# Changing a minibinder against dihydrofolate reductase

Target, dihydrofolate reductase from an unclassified Candidatus Micrarchaeota archaeon: MIILIACVAANRVIGRDGDQPIYLEKDLQRFRALTRGKPVIMGRKTFEAISAKIGGPLPKRPNIVVTHQAKYKRKDVIVCHSVPEALEKAKELGTEVFVIGGQQLFEAALPLADRLELTEVHKDLDGDTYFPVFDSKKWHELVREVNEEGGIDFDFVTYERIR

Starting binder, 86 residues: GDDEEEVLRAYRRLIKLLAKHRKAKRKAAKDPSDDNVAAVAALEAAVEAAIAEFRRKLYEFYRKHGKDKKGRKFALKMFSPLYLIE

Backbone model:
Amino acid sequence: MIILIACVAANRVIGRDGDQPIYLEKDLQRFRALTRGKPVIMGRKTFEAISAKIGGPLPKRPNIVVTHQAKYKRKDVIVCHSVPEALEKAKELGTEVFVIGGQQLFEAALPLADRLELTEVHKDLDGDTYFPVFDSKKWHELVREVNEEGGIDFDFVTYERIR
Amino acid sequence: GDDEEEVLRAYRRLIKLLAKHRKAKRKAAKDPSDDNVAAVAALEAAVEAAIAEFRRKLYEFYRKHGKDKKGRKFALKMFSPLYLIE
Repeated sequence: MIILIACVAANRVIGRDGDQPIYLEKDLQRFRALTRGKPVIMGRKTFEAISAKIGGPLPKRPNIVVTHQAKYKRKDVIVCHSVPEALEKAKELGTEVFVIGGQQLFEAALPLADRLELTEVHKDLDGDTYFPVFDSKKWHELVREVNEEGGIDFDFVTYERIR
Repeated sequence: GDDEEEVLRAYRRLIKLLAKHRKAKRKAAKDPSDDNVAAVAALEAAVEAAIAEFRRKLYEFYRKHGKDKKGRKFALKMFSPLYLIE
């Protein structure tokens, strides 16, 4: 099962200057709960942003980094050079596989994804990276959990691909 | 201020222990002797204790300063590495 997980603003922003455009404690807790112990696939820029915060890969889960750079190497991660390669590797490591960003990786993985785990923030945010537009006719909403934190309204939403 | 620095100190200590833990895991992967396996376990316990201390300092800061816009912004930014590590 291929799952995209993202925090998405009302204007579809997912990032600003290599970082999250907004910090929501409940969203951070949800990310941890969903991905811990499971393979995570990310682009090089996303990995470098995480590594800048915590000195290396996300603990307690396999980290797979996708890059076009043939000689890219980092300790404690699996480096792949295409999304299909990364998905094959991730499936060897777990039954649920999470794509965690950024924009290019979401764009490439969306056609292959089975489920979307989105935090839909009810506010336009400034940013430079976006979650891809997806066809609402191909996805149905399974669950929507309404939330508020610090004056910000947001929902945890699960979409499943219509077969 | 001083309260922000207490949080940052706990954060930096945690990052340092994580680096040691990753290194110990690589060493044990190459040579799974009893000593190397025990070192991984000891560092894992130290990392968990450092996570708990960082969480405690961050929540104390958030409780004390979270009503102030700047204090809330600092705290929420620091929750990111906490939940990425846990």

The three-helix binder meets the target around Tyr23 to Arg36, Lys53 to Lys60, and Lys75 and Asp76, a surface mixing hydrophobic and charged side chains. All structures and binding effects here are computed, not measured. Each mutant changes only the binder and is compared with the running best, initially the starting design.

## Glu86 to arginine

What does arginine do in place of the terminal Glu86, which forms a salt bridge with target Arg32?

Result: Computed binding goes down. The new side chain lies near target Arg32 and Arg36, probably trading attraction for repulsion.

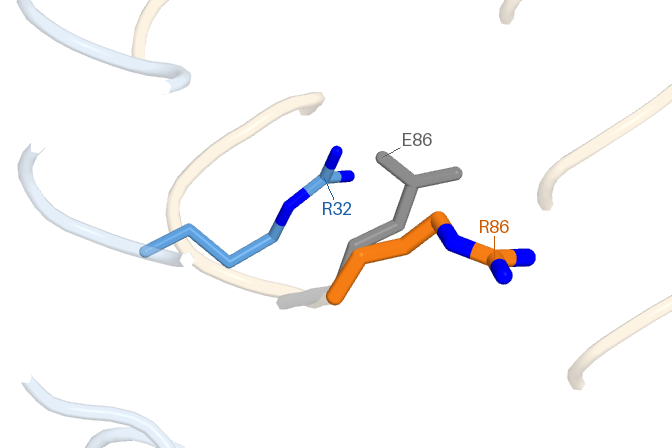
Arginine in place of Glu86 beside target Arg32, with the old side chain gray, the new one orange and the target blue. Each close-up shows one of several predicted models, with close polar atoms joined by dashes; some don't hold up in repeat predictions, and the text doesn't count them.

## Tyr59 to arginine

How does arginine fare in place of Tyr59, a second-helix residue hydrogen-bonded to target Glu25?

Result: Predicted affinity increases, and this mutant becomes the running best. A salt bridge replaces the hydrogen bond, suggesting that target Glu25 favors a positive partner.

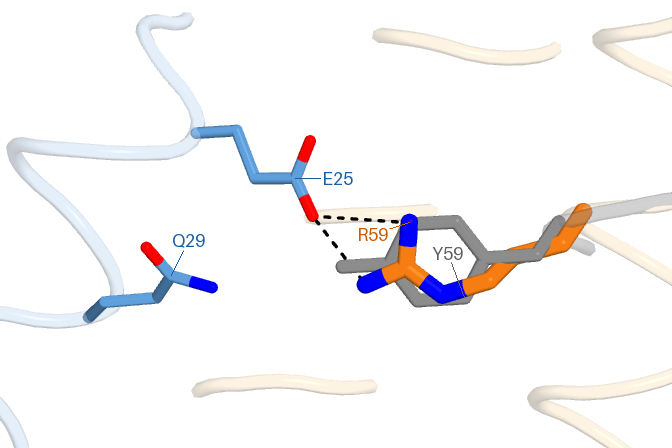
Arginine in place of Tyr59, with target Glu25 and Gln29.

## Arg72 to tyrosine

What about tyrosine in place of Arg72, which makes no lasting target contact from the third helix?

Result: The predicted effect is negative. The ring only grazes target Ile22, and binder Arg26 stops packing against target Asp76. The contacts offer no clear cause.

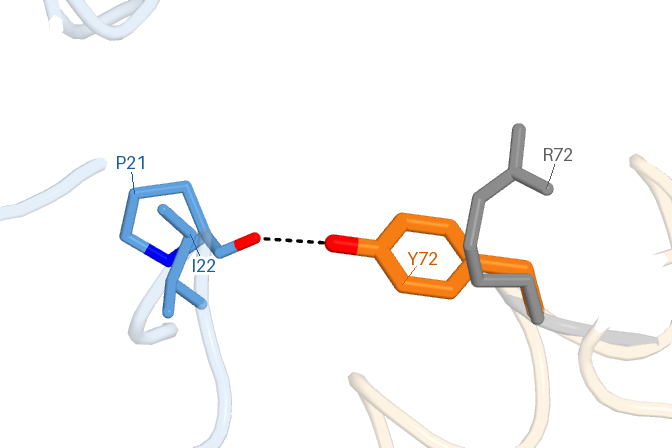
Tyrosine in place of Arg72, with target Pro21 and Ile22 and the old binder overlaid on the new pose.

## Arg26 to tyrosine, Lys77 to valine

First-helix Arg26 pairs with target Asp76, while Lys77 rests against target Tyr23. What happens with tyrosine in place of Arg26 and valine in place of Lys77?

Result: The modelled interface deteriorates. Valine keeps the Tyr23 contact, but tyrosine merely brushes target Lys75. The missing salt bridge is a plausible cause, though the changes come together.

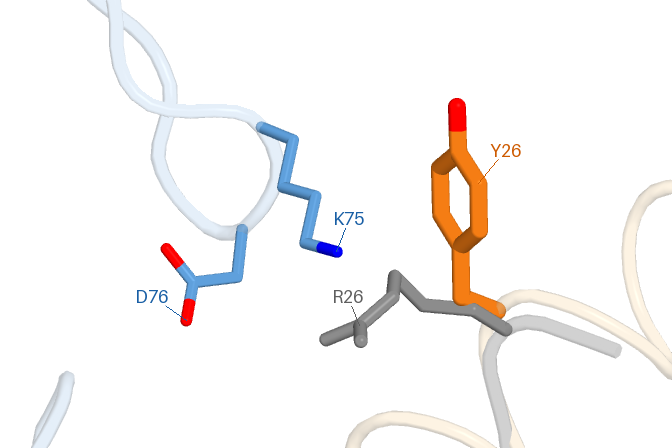
Tyrosine in place of Arg26, with target Lys75 and Asp76.

## Tyr11 to glutamine, Ile15 to tyrosine

In the first helix, Tyr11 hydrogen-bonds to the backbone of target Lys53, and Ile15 lies against target Ile54. What follows from glutamine in place of Tyr11 and tyrosine in place of Ile15?

Result: Computed binding goes down sharply. The model cannot place this binder reliably, so neither change can be singled out.

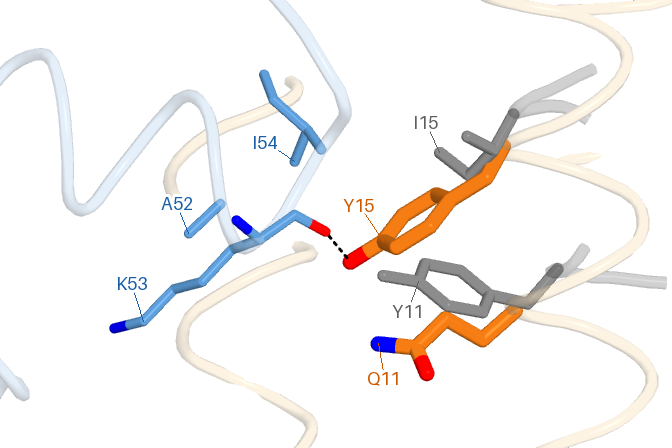
Glutamine in place of Tyr11 and tyrosine in place of Ile15, with target Ala52, Lys53 and Ile54.

## Leu76 to phenylalanine, Phe79 to glutamine

On the third helix, Leu76 grazes target Tyr23 and Phe79 leans on target Glu25. How do phenylalanine in place of Leu76 and glutamine in place of Phe79 compare?

Result: The pair is predicted to be strongly deleterious. Neither new residue holds a contact, and binder Tyr83 loses target Gln29 and Arg32. The original pair may help seat this helix.

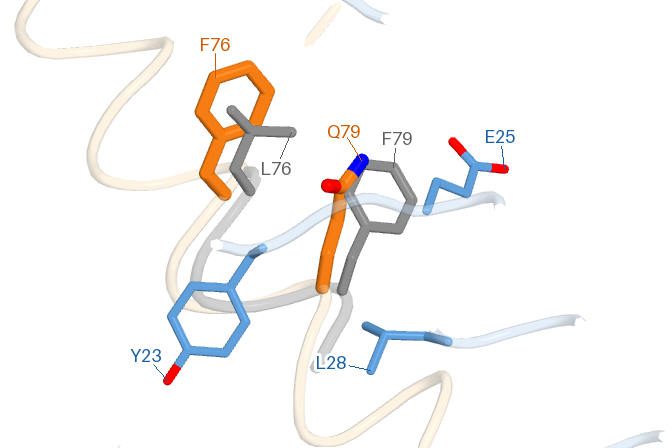
Phenylalanine in place of Leu76 and glutamine in place of Phe79, with target Tyr23, Glu25 and Leu28.

## Pro81 to tyrosine

What is the effect of tyrosine in place of Pro81, which lightly touches target Lys53 and Ile54?

Result: Predicted affinity decreases. Tyrosine packs against Lys53, but binder Arg22 loses hydrogen bonds to the backbone of target Ile54 and Pro57. The added bulk may disturb that neighboring grip.

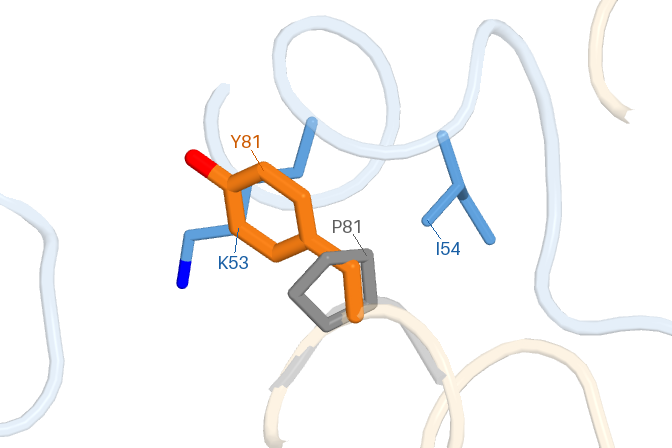
Tyrosine in place of Pro81, with target Lys53 and Ile54.

## Arg26 to glutamate

Arg26 bridges to target Asp76 but also sits near the positive target Lys75. What does glutamate do in place of Arg26?

Result: The predicted effect is negative. Glutamate hardly reaches Lys75 and gives up Asp76, so the salt bridge seems worth the nearby like charge.

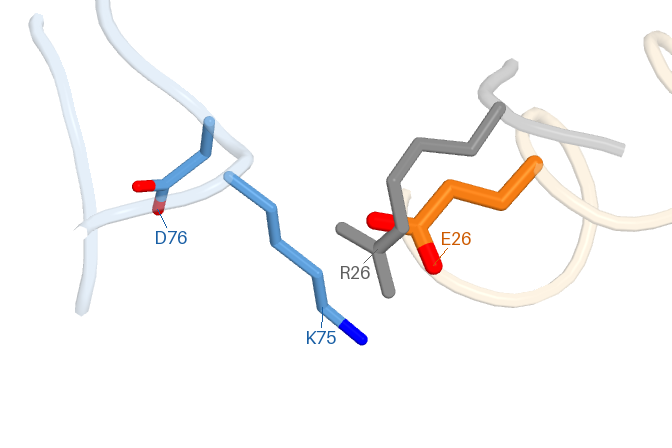
Glutamate in place of Arg26, with target Lys75 and Asp76.

## Ser80 and Glu86 to glutamine

Ser80 touches target Tyr23 and hydrogen-bonds to target Lys53, while Glu86 pairs with target Arg32. What happens with glutamine in place of both?

Result: The modelled interface improves, and both changes enter the running best. Gln80 hydrogen-bonds to target Gln20 and packs against Tyr23, Leu28 and Lys53. Gln86 hydrogen-bonds to target Arg32, and its backbone bonds to Arg61 as well as Arg36. Either or both could contribute.

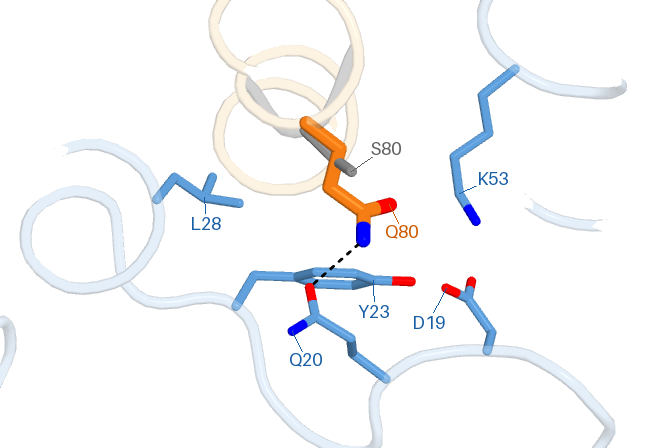
Glutamine in place of Ser80, with target Asp19, Gln20, Tyr23, Leu28 and Lys53.

## Arg59 to valine, Tyr83 to tryptophan

Arg59 pairs with target Glu25. Third-helix Tyr83 hydrogen-bonds to target Glu25 and Gln29 and packs against these, Leu28 and Arg32. How do valine in place of Arg59 and tryptophan in place of Tyr83 fare?

Result: Predicted affinity decreases steeply. Valine makes no stable contact, and tryptophan keeps only Leu28. Together they strip Glu25 of its polar partners, a likely cost.

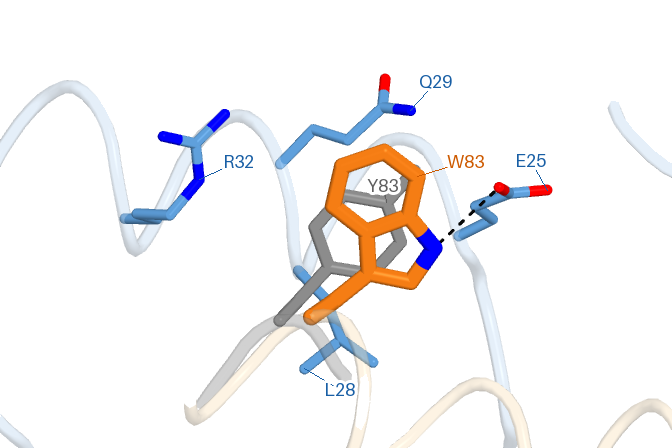
Tryptophan in place of Tyr83, with target Glu25, Leu28, Gln29 and Arg32.

## Leu18 to methionine

What about methionine in place of first-helix Leu18, which rests on target Pro59?

Result: Computed binding goes down. Methionine only skims target Ile54 and Pro59, while binder Arg22 trades backbone bonds at Ile54 and Pro57 for a salt bridge with target Asp76. Branched leucine may hold this region in place better.

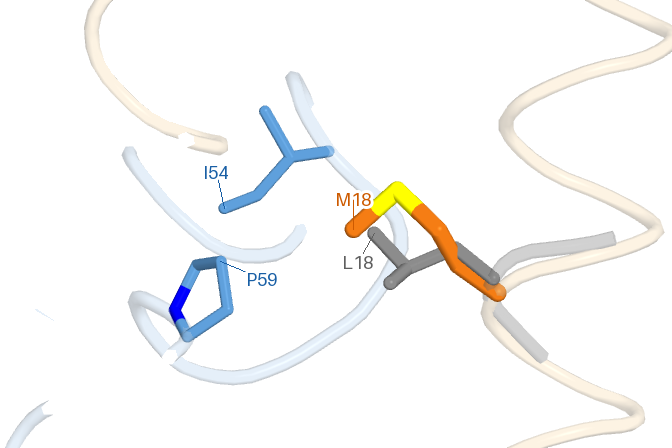
Methionine in place of Leu18, with target Ile54 and Pro59.

## Gln86 to glutamate

Gln86 hydrogen-bonds to target Arg32 and, through its backbone, to Arg36 and Arg61. What does glutamate in place of Gln86 do?

Result: The reversal is predicted to be deleterious. The salt bridge with Arg32 returns, but the backbone bonds disappear. With Gln80 present, the neutral amide seems to position the chain end better.

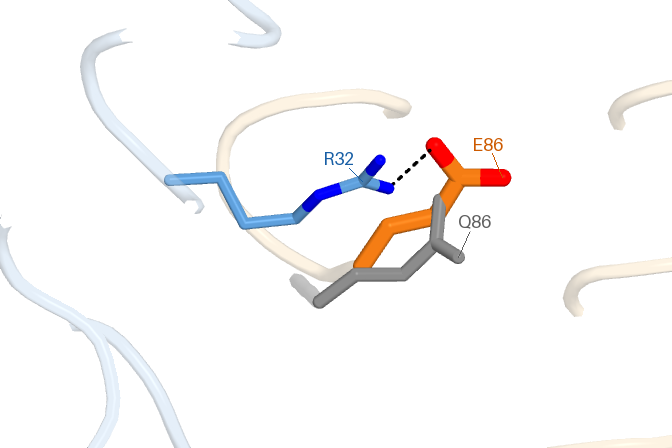
Glutamate in place of Gln86, with target Arg32.

## Arg22 to tyrosine

First-helix Arg22 hydrogen-bonds to the backbone of target Ile54, Gly55 and Pro57. What comes of tyrosine in place of Arg22?

Result: The modelled interface deteriorates badly. Of those partners only Pro57 remains, and binder Glu48 loses its salt bridge with target Lys60. A hydroxyl probably cannot match arginine's spread of hydrogen-bond donors.

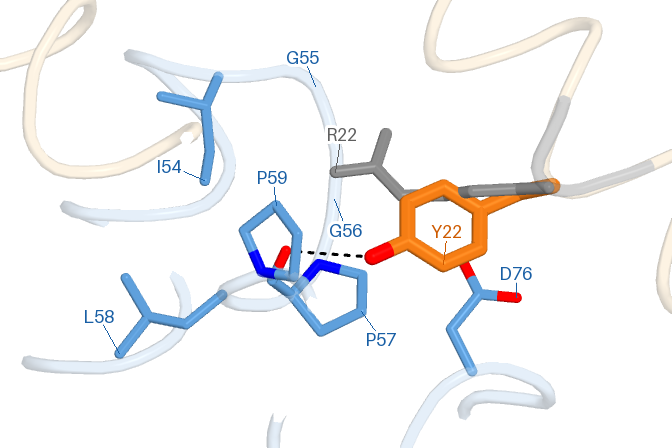
Tyrosine in place of Arg22, with target Ile54 through Pro59 and Asp76.

## Glu48 to aspartate, Gln80 to asparagine

Second-helix Glu48 pairs with target Lys60, and Gln80 bonds to target Gln20. What happens with aspartate in place of Glu48 and asparagine in place of Gln80?

Result: The predicted effect is strongly negative. Aspartate scarcely reaches Lys60, whereas asparagine keeps its predecessor's contacts and adds a hydrogen bond to target Lys53. The lost salt bridge is a suspect, but neither shortening is tested alone.

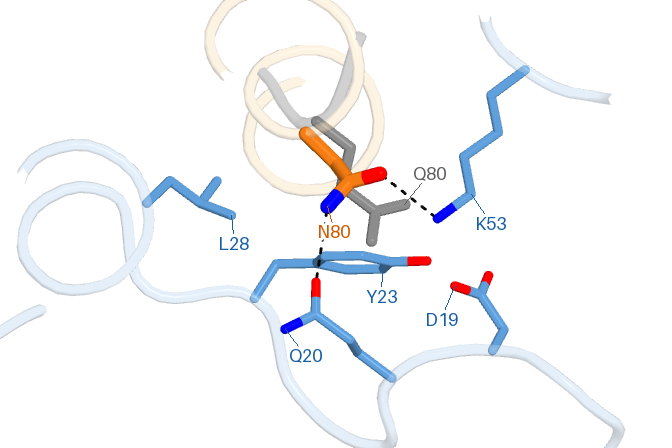
Asparagine in place of Gln80, with target Asp19, Gln20, Tyr23, Leu28 and Lys53.

## Tyr83 to leucine

How does leucine fare in place of Tyr83, which spans target Glu25, Leu28, Gln29 and Arg32?

Result: Computed binding goes down a long way. Leucine packs against target Tyr23 and Leu28 without hydrogen bonds, and binder Gln80 lets go of target Gln20. Hydrophobic contact alone appears insufficient here.

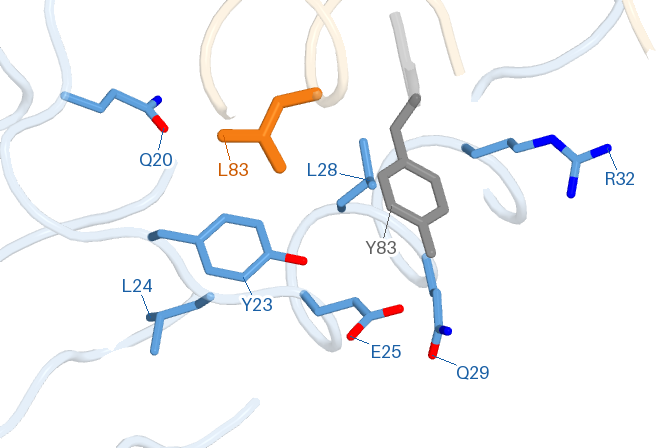
Leucine in place of Tyr83, with target residues including Tyr23, Glu25, Leu28, Gln29 and Arg32.

## Leu76 to isoleucine, Tyr83 to asparagine

Leu76 brushes target Tyr23 and Glu149, while Tyr83 bonds to target Glu25 and Gln29. What about isoleucine in place of Leu76 and asparagine in place of Tyr83?

Result: Predicted affinity decreases greatly. Isoleucine still grazes Tyr23, and asparagine touches only target Leu28. Although isoleucine may contribute, every replacement at position 83 loses the hydrogen bonds, suggesting that tyrosine's reach and hydroxyl both matter.

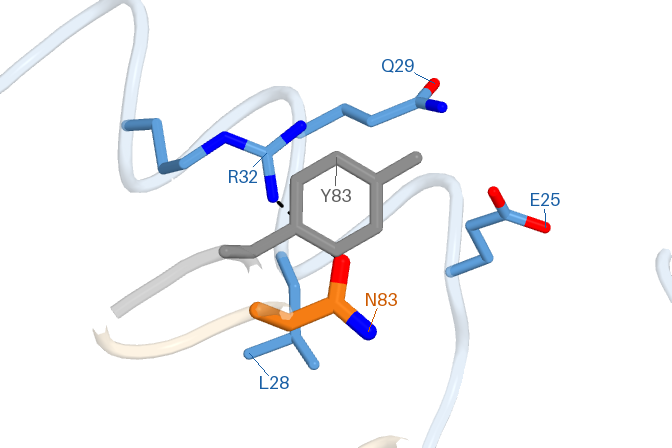
Asparagine in place of Tyr83, with target Glu25, Leu28, Gln29 and Arg32.

## Arg22 to glycine

What does glycine do in place of Arg22, which lies along target Gly56 and Pro57 and bonds to the nearby backbone?

Result: The change is predicted to be highly deleterious. Glycine keeps no stable contact. As with tyrosine, lost backbone hydrogen bonds are the likely reason, and glycine may also loosen the helix.

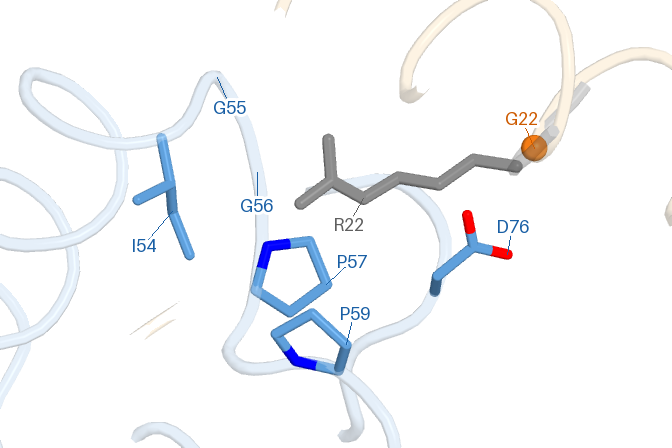
Glycine in place of Arg22, with target Ile54, Gly55, Gly56, Pro57, Pro59 and Asp76.

## Ile85 to alanine

What follows from alanine in place of third-helix Ile85, which packs against target Ile54?

Result: Computed binding goes up, and the change is kept. Alanine only grazes target Ile54 and Pro59, while binder Leu84 gains target Lys53 and binder Arg22 gains target Asp76. Less bulk may let these neighbors settle, though the reason is uncertain: binder Glu48 loses its salt bridge, and binder Arg55 approaches the like-charged target Arg32.

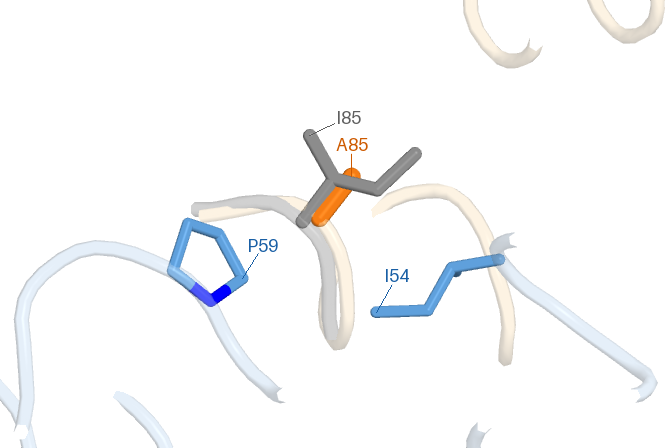
Alanine in place of Ile85, with target Ile54 and Pro59.

## What this target wants

The best design overall carries Arg59, Gln80, Ala85 and Gln86, and its predicted binding is far better than the starting design's, with a confidently modelled interface.

Final binder: GDDEEEVLRAYRRLIKLLAKHRKAKRKAAKDPSDDNVAAVAALEAAVEAAIAEFRRKLREFYRKHGKDKKGRKFALKMFQPLYLAQ

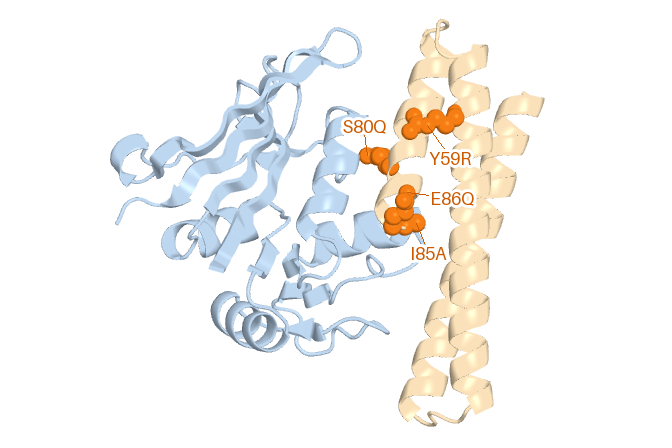
The final complex, with the target pale blue, the binder pale orange and side chains that differ from the start as orange spheres.

The predictions most clearly favor binder Arg22, donating hydrogen bonds to the target backbone from Ile54 to Pro57, and binder Tyr83, combining ring packing with bonds to target Glu25 and Gln29. They also favor arginines at binder positions 26 and 59, opposite target Asp76 and Glu25, and Leu18 beside target Pro59. At the binder's end, they prefer small Ala85 and neutral Gln86.

Binder Tyr11, Ile15, Leu76, Phe79 and Gln80 look worth keeping, though they are changed only in pairs. Binder Leu84, never varied, supplies hydrophobic packing against target Ile54 and Leu58. Target Lys60 retains an acidic partner, finally binder Glu44 rather than Glu48.

The predictions argue against a positive charge at binder position 86, tyrosine at 72 or 81, and changes that gain a local contact while loosening the hydrogen bonds of binder Arg22 or Tyr83.